User: The target is a lipocalin family protein from Tenuifilum. The site mixes hydrophobic side chains, which favor burial, with acidic groups and backbone atoms, which need water or polar partners. How can a minibinder accommodate both?

Target: MKTAAIKYLMLTVFLFSLSCSEDITTLAEIKEKLIGEWEWVQSEGGLSGTEVLTPETTGIYRYIKFNEKDTVLVWENNENVQTTSYCLQREESILKNRESIILTINYKYFNNNDTIILPMRYIIVKIGRTLILEEDVYDGYKHWYTRL

Starting binder: MRVRKRYEFEGVSVEVTIDEDSNMKVEARGEKDASVYVFAENYRNRIRFIVLVRREDGSPIIFTGSVDLEPGDYEYEFELSEDGTKAILIARRR

Folding the sequences together gives this model.
């Protein structure tokens, strides 16, 4: 009798664990929420850890658009400064040393002979009315955006 | 010399210096056969630098940092070693 009850409890716990495959669904939900336009509000961090950057302090007014075709566009002061690819992956973060939702933006820079790709990784800290992206590097910045 | 900072990470070394005249130098060096790049972003009173090292297999290593600089106009120079394993960013105050 005791053995049969224990087996049911273990099976029930296992079934609940199987139904927690929300991680895959959550990644798709994150992409749906990411699609759209976002206005840069501020950034915080840097080498000192206490630097706060705003449009007022920098003279940079930025917004970012993510589309369904894995393309991100960035405008600064009414100039399109990036049109490039992005991807979302569930990976171990460098900064936090744990599994996180990682947004990679493949920034393009041009020199006379070549295009240089800078694949910047961001941890998605929050996504809703506010988007919070933390650069997955030491001494990086955390960026706040608001949905347009 | 007002600031000197050195970073080492996965075979990449980065040295940042700021002299008494607010001239900044970022020197980044990778391993043999790596390709090294340095990028700068100017936020008025702060320069952010980003170092990209592409290893022989094409895998990237990215390092970033920032330094406070006195307000002013800065002229930027970028230098690469002949073998591509060292990159230098210089910001000179006008």

Reply: We can compare each trial with the template, meaning the best design so far. Substitutions are always in the binder. All structures and outcomes here are computed, not measured.

User: Consider I62→N, where the isoleucine rests against target L118, P119 and M120. Does it raise, lower or preserve binding?

Reply: It lowers predicted binding sharply, and no reliable bound arrangement emerges. A polar amide probably pays to shed water against this hydrophobic patch and gains little back. The template stays.

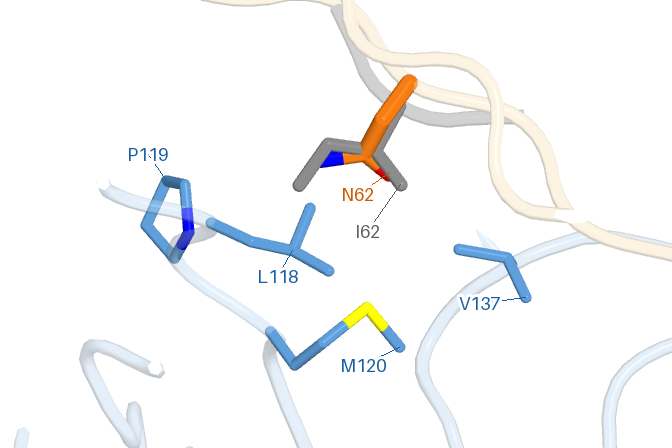
I62→N laid onto the earlier pose near target L118, P119, M120 and V137, with the old side chain gray, the new one orange and target residues blue. Here and below, any dashes link polar atoms that lie close in one sampled model; the discussion ignores those that don't recur across predictions.

User: Binder P60 lies on target P119, while binder S66 grazes target L47 and Y141. What's the effect of P60→I with S66→Y?

Reply: Negative, by prediction, so neither is kept. The isoleucine still meets target P119 and the tyrosine reaches target G46, but binder R54 loses its hydrogen bond to the target's I117 backbone. That loss may contribute, and either substitution could cause it.

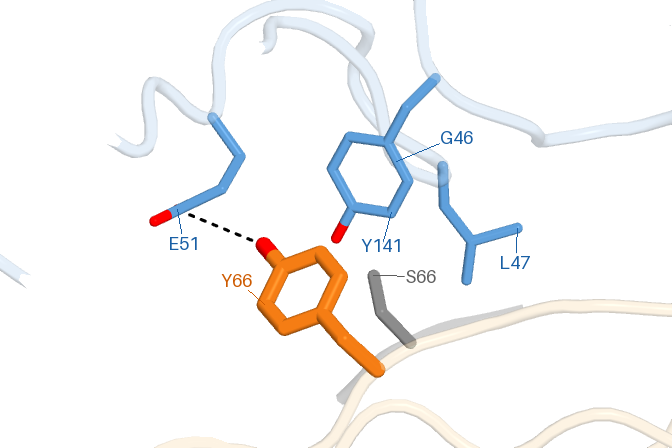
S66→Y beside target G46, L47, E51 and Y141.

User: Binder D33 has no stable contact, and Y37 leans on target I116. Do D33→I and Y37→H weaken or strengthen the grip?

Reply: They strengthen the predicted grip, and both enter the template. The histidine retains target I116, while the isoleucine makes no lasting contact. Binder F9 now meets target I94 and binder T64 hydrogen-bonds to the target's D139 backbone, though binder R44 leaves target T58. The benefit may be indirect, and neither substitution can claim it alone.

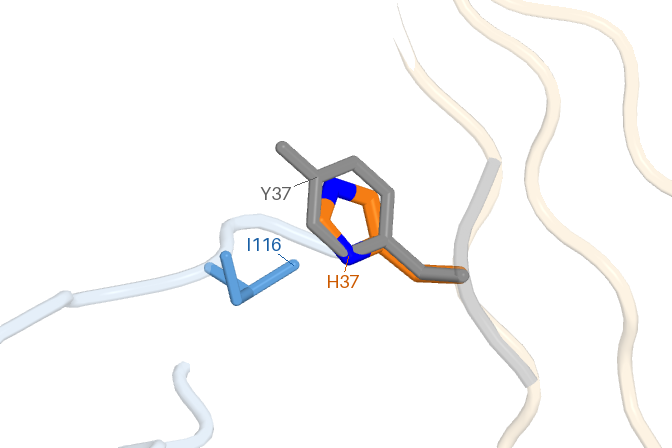
Y37→H next to target I116.

User: Consider R46→G with L80→A. The arginine lies against target E51 in a salt bridge, and the leucine has no steady target partner. Does binding rise, fall or hold?

Reply: It is predicted to fall, so the template stays. Neither new residue engages the target, and the binder shifts position. Losing the charge pair is a plausible cause, though glycine or the smaller alanine could also loosen the fold.

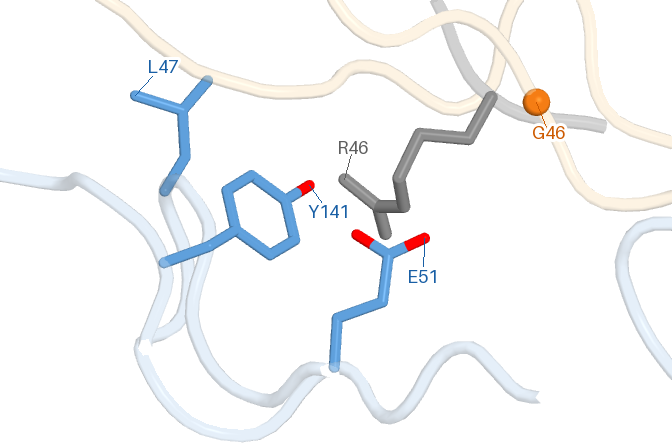
R46→G near target L47, E51 and Y141.

User: Binder E41 makes no lasting contact, while R48 forms a salt bridge with target E135 and rests on target Y141. What's the effect of E41→W with R48→S?

Reply: Strongly negative in the prediction, with no dependable complex, and both are dropped. Serine cannot replace arginine's charge or reach, which may explain it, but the bulky tryptophan could also interfere.

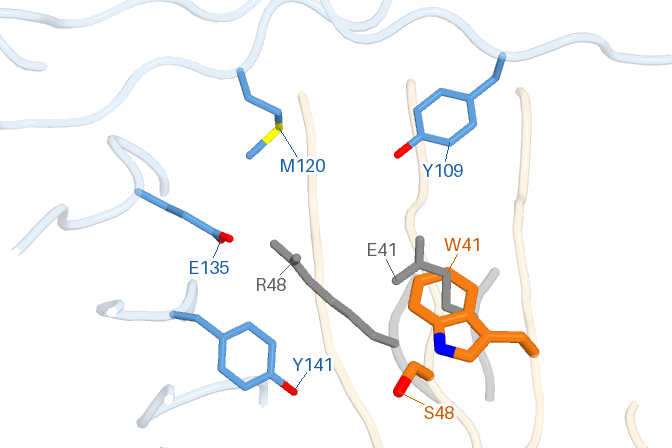
R48→S and E41→W with target Y109, M120, E135 and Y141.

User: Binder I50 touches target L118, and binder P60 touches target P119. Do I50→V and P60→K loosen or tighten the grip?

Reply: They loosen the modelled grip greatly and are discarded. Both contacts survive, and binder Y7 and S66 even gain target L47 and E51, respectively. However, binder R44 and T64 lose hydrogen bonds to the target backbone at T57 and D139, and binder E41 approaches target E76. The lost bonds and like-charge repulsion probably outweigh the gains.

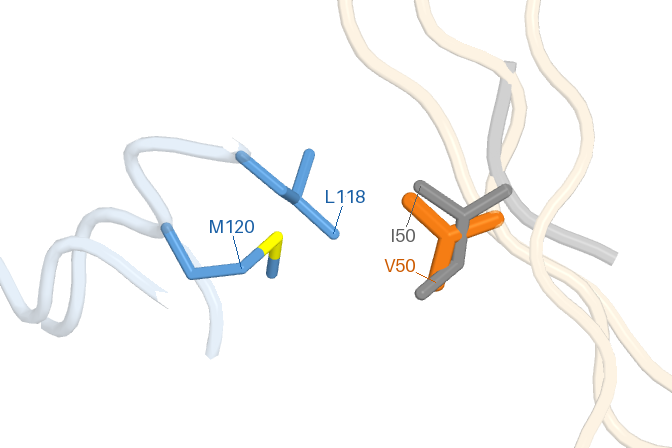
I50→V beside target L118 and M120.

User: Consider F9→Y with F39→S. The first phenylalanine meets target I94, and the second covers target Y109, I116 and L118. Is binding raised, lowered or preserved?

Reply: Predicted binding is much lower, and the binder cannot be placed confidently. Serine likely leaves a broad hydrophobic surface uncovered, although the tyrosine's added hydroxyl may contribute. Both phenylalanines stay.

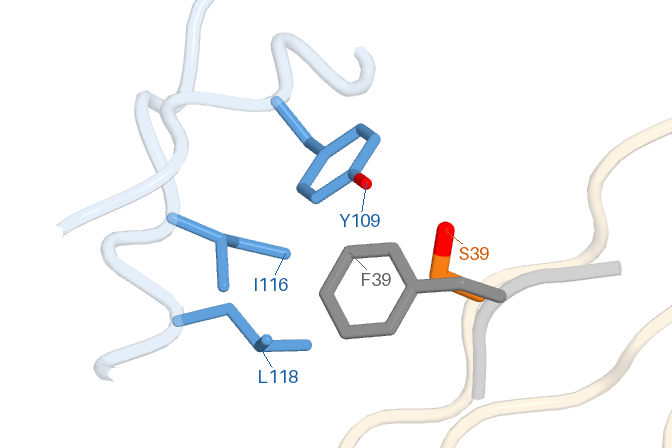
F39→S facing target Y109, I116 and L118.

User: What's the effect of F39→M with I62→W? The phenylalanine covers that same surface, and the isoleucine now contacts target L118, P119, M120 and V137.

Reply: The computed effect is very negative, with no trustworthy placement, so the template stands. Both replacements are hydrophobic, which suggests that shape matters too. Methionine lacks the flat ring, and tryptophan may be too large.

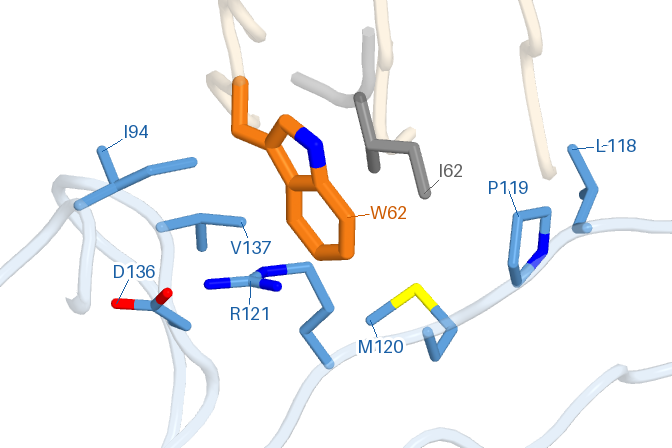
I62→W among target I94, L118, P119, M120 and V137.

User: Binder V51 has no regular contact with the target. Does V51→I weaken or strengthen the grip?

Reply: Neither, the predicted grip is essentially unchanged, and valine stays. The isoleucine also makes no stable contact, probably because it points away from the target. Binder S66 gains a hydrogen bond to target E51 without evident benefit.

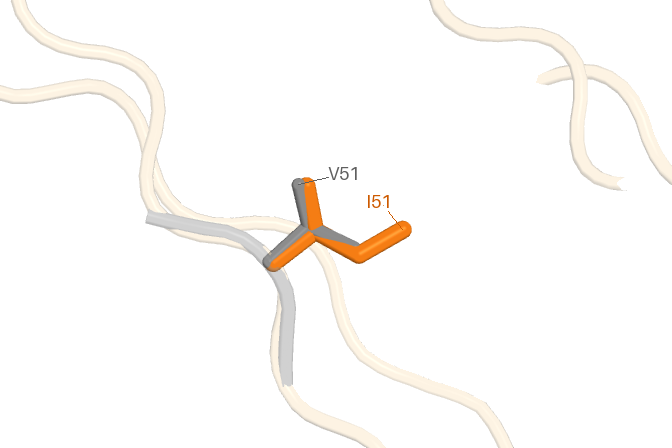
V51→I, with no target residue close enough to draw.

User: Consider K5→Y with I62→Y. The lysine brushes target L47, and the isoleucine sits on its hydrophobic patch. Does binding rise, fall or hold?

Reply: It falls steeply in the prediction, and neither is kept. Binder Y5 rests on target L47, while binder Y62 keeps the patch and hydrogen-bonds to the target's P119 backbone. Elsewhere, binder S66 gains hydrogen bonds, but binder R44 loses its bond to target T57, and binder R46 and T64 lose packing against target E51 and V137. These mixed changes don't readily explain so large a drop.

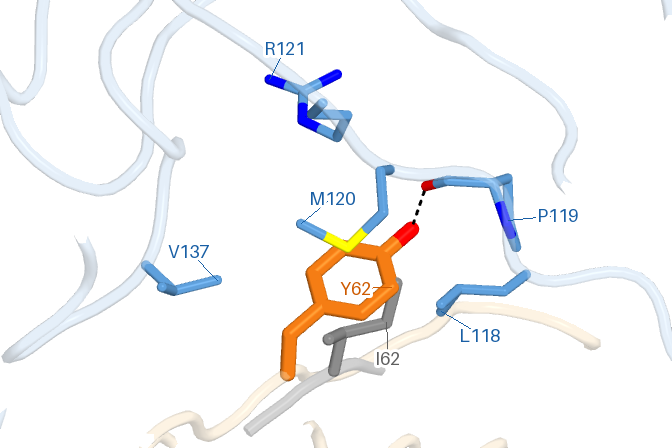
I62→Y against target L118, P119, M120 and V137.

User: Binder Y43 lies against target L53 and T58. What's the effect of Y43→H?

Reply: Neutral, as predicted here. Histidine keeps both contacts, so a smaller ring seems sufficient. The template retains tyrosine.

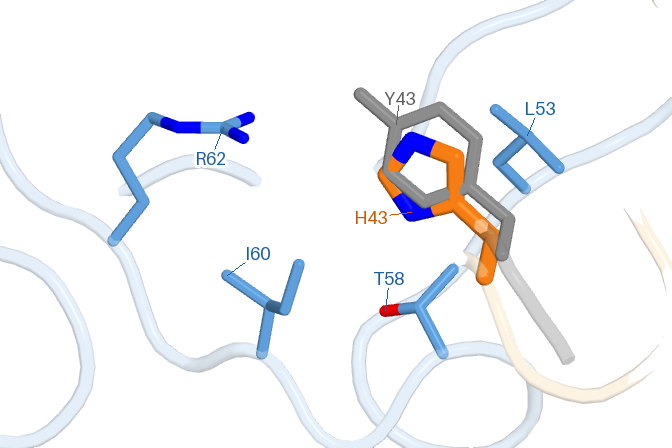
Y43→H near target L53, T58, I60 and R62.

User: Does I62→T, replacing the isoleucine on target L118, P119, M120 and V137, weaken or strengthen the grip?

Reply: It weakens the expected grip, so isoleucine stays. Threonine only skims target L118, P119 and V137, though binder K5 gains a salt bridge with target D139. Threonine is branched like isoleucine but shorter and more polar, so it probably fills the space poorly.

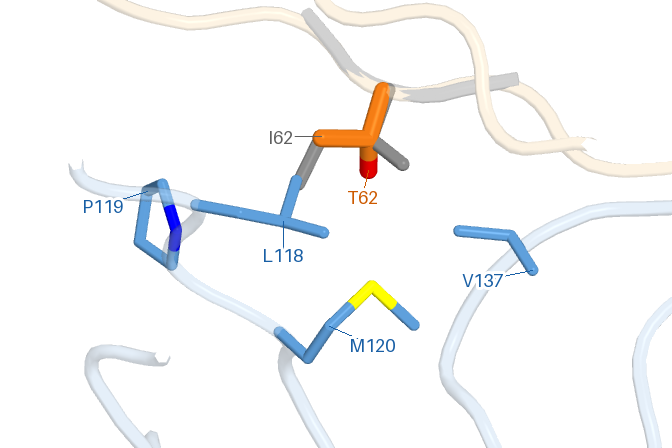
I62→T beside target L118, P119, M120 and V137.

User: Consider K5→G with L52→N. The lysine grazes target L47, and the leucine presses on target L118. Is binding raised, lowered or preserved?

Reply: It is predicted to drop greatly, with no convincing complex, and both are discarded. An amide likely suits target L118 poorly, and glycine may also destabilize the binder's first strand.

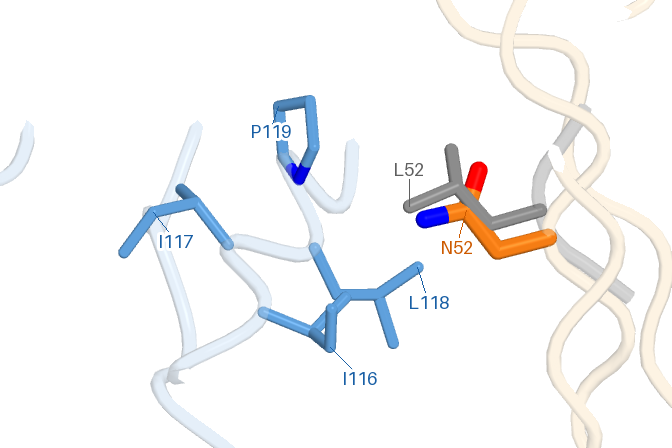
L52→N near target I116, I117, L118 and P119.

User: Binder Y7 lightly touches target D139, and binder R54 hydrogen-bonds to the target's I117 backbone. What's the effect of Y7→R with R54→S?

Reply: Negative for predicted binding, leaving the template unchanged. The new arginine meets target Y138 and forms a salt bridge with target D139. The serine has no steady partner, however, and binder R44 loses its bond to the target's T57 backbone. The added charge pair apparently cannot cover those losses.

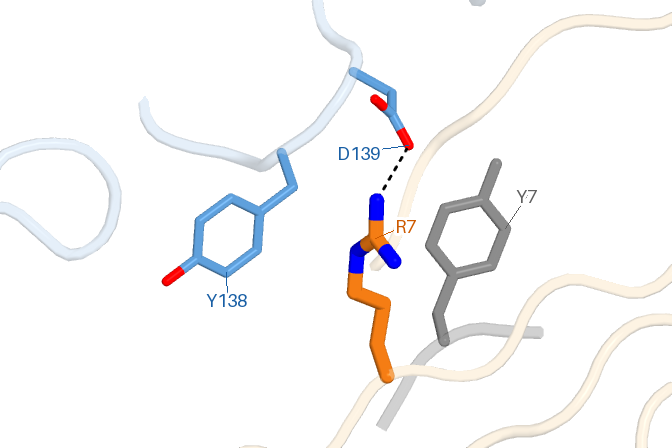
Y7→R next to target Y138 and D139.

User: Binder Y43 rests on target L53 and T58, and binder G65 brushes target D139. Do Y43→W and G65→P loosen or tighten the grip?

Reply: They tighten the modelled grip, and both join the template. Tryptophan keeps both partners and adds target I60, while proline makes no stable contact. Binder F9, I62 and T64 lose target I94, M120 and V137, respectively. The broader ring, a loop stiffened by proline, or both may account for the gain.

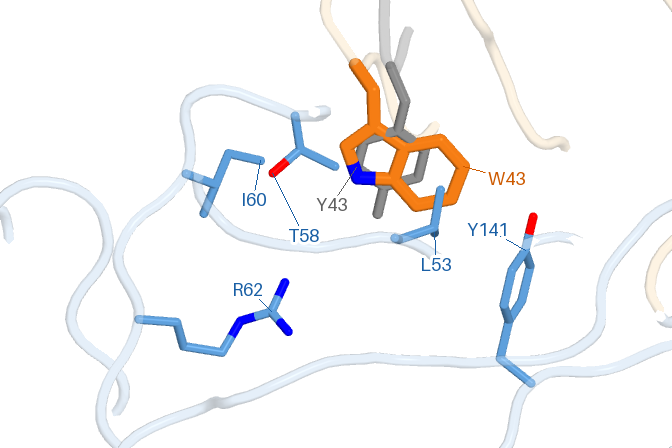
Y43→W with target L53, T58, I60, R62 and Y141.

User: Consider F63→D, where the phenylalanine only just reaches target V137. Does it raise, lower or preserve binding?

Reply: It lowers predicted binding severely, leaving no reliable pose, so phenylalanine stays. Its slight contact doesn't explain that. Side chains alternate sides along a strand, so this neighbor of binder I62 may face the binder's core, where a charge would be costly.

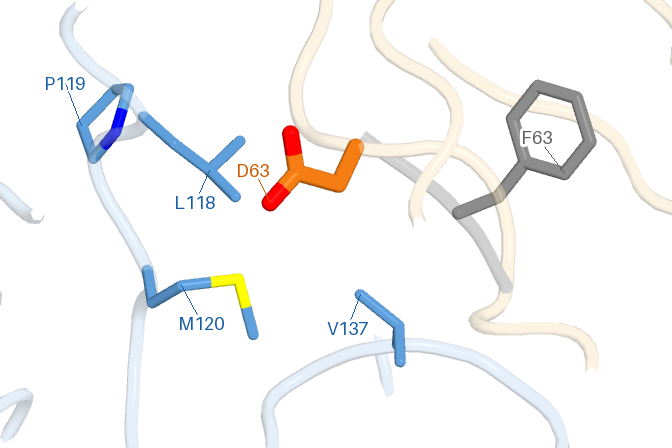
F63→D near target L118, P119, M120 and V137.

User: Binder I61 has no persistent target contact. What's the effect of I61→F?

Reply: Positive, by prediction, and it enters the template. The phenylalanine makes no steady target contact either, but binder F9 regains target I94. Improved packing within the binder might position its binding face better, though the contacts don't establish this.

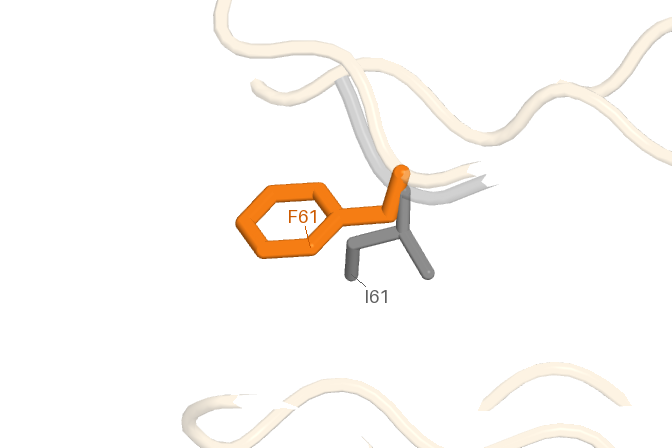
I61→F, with no target residue near enough to show.

User: Binder W43 lies on target L53 and T58, and binder N45 skims target T57. Do W43→K and N45→S weaken or strengthen the grip?

Reply: They weaken the predicted grip greatly, with no confident placement, and neither is kept. Tyrosine, histidine and tryptophan all offer a ring here, which flexible, charged lysine probably cannot imitate. The serine may share responsibility.

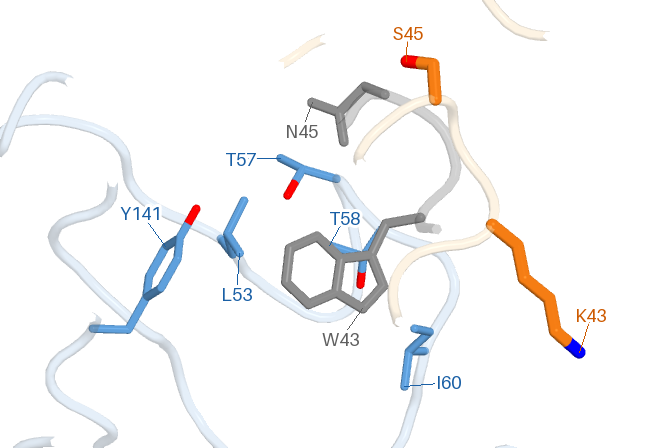
W43→K and N45→S beside target L53, T57, T58, I60 and Y141.

User: Which design is best overall, and what does this target want?

Reply: The best carries D33→I, Y37→H, Y43→W, I61→F and G65→P. Its predicted binding is far better than the starting binder's, and its interface is modelled with confidence.

Final binder: MRVRKRYEFEGVSVEVTIDEDSNMKVEARGEKIASVHVFAENWRNRIRFIVLVRREDGSPFIFTPSVDLEPGDYEYEFELSEDGTKAILIARRR

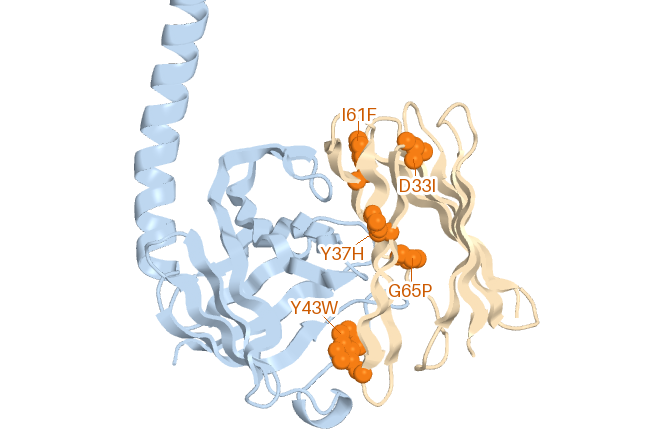
The whole final complex, with the target pale blue, the binder pale orange and side chains that differ from the start as orange spheres.

The predictions favor a closely fitted hydrophobic center. Binder F39 spreads a ring over target Y109, I116 and L118, binder I50 and L52 also meet target L118, and binder I62 covers target L118, P119 and M120. The evidence is clearest at binder position 62, where either polar replacement is unfavorable alone. Large aromatics there also fare poorly, though only tried alongside other substitutions.

Around that center, the predictions favor a ring at binder position 43 against target L53 and T58. Binder arginines R46 and R48 pair with target E51 and E135, while binder R44 and R54 hydrogen-bond to the target backbone. Phenylalanines at binder positions 61 and 63 are favored too, perhaps as internal support.

For predicted binding, avoid polar or oversized side chains in the hydrophobic center, an acid at binder position 63, and trading established arginine contacts for new ones elsewhere.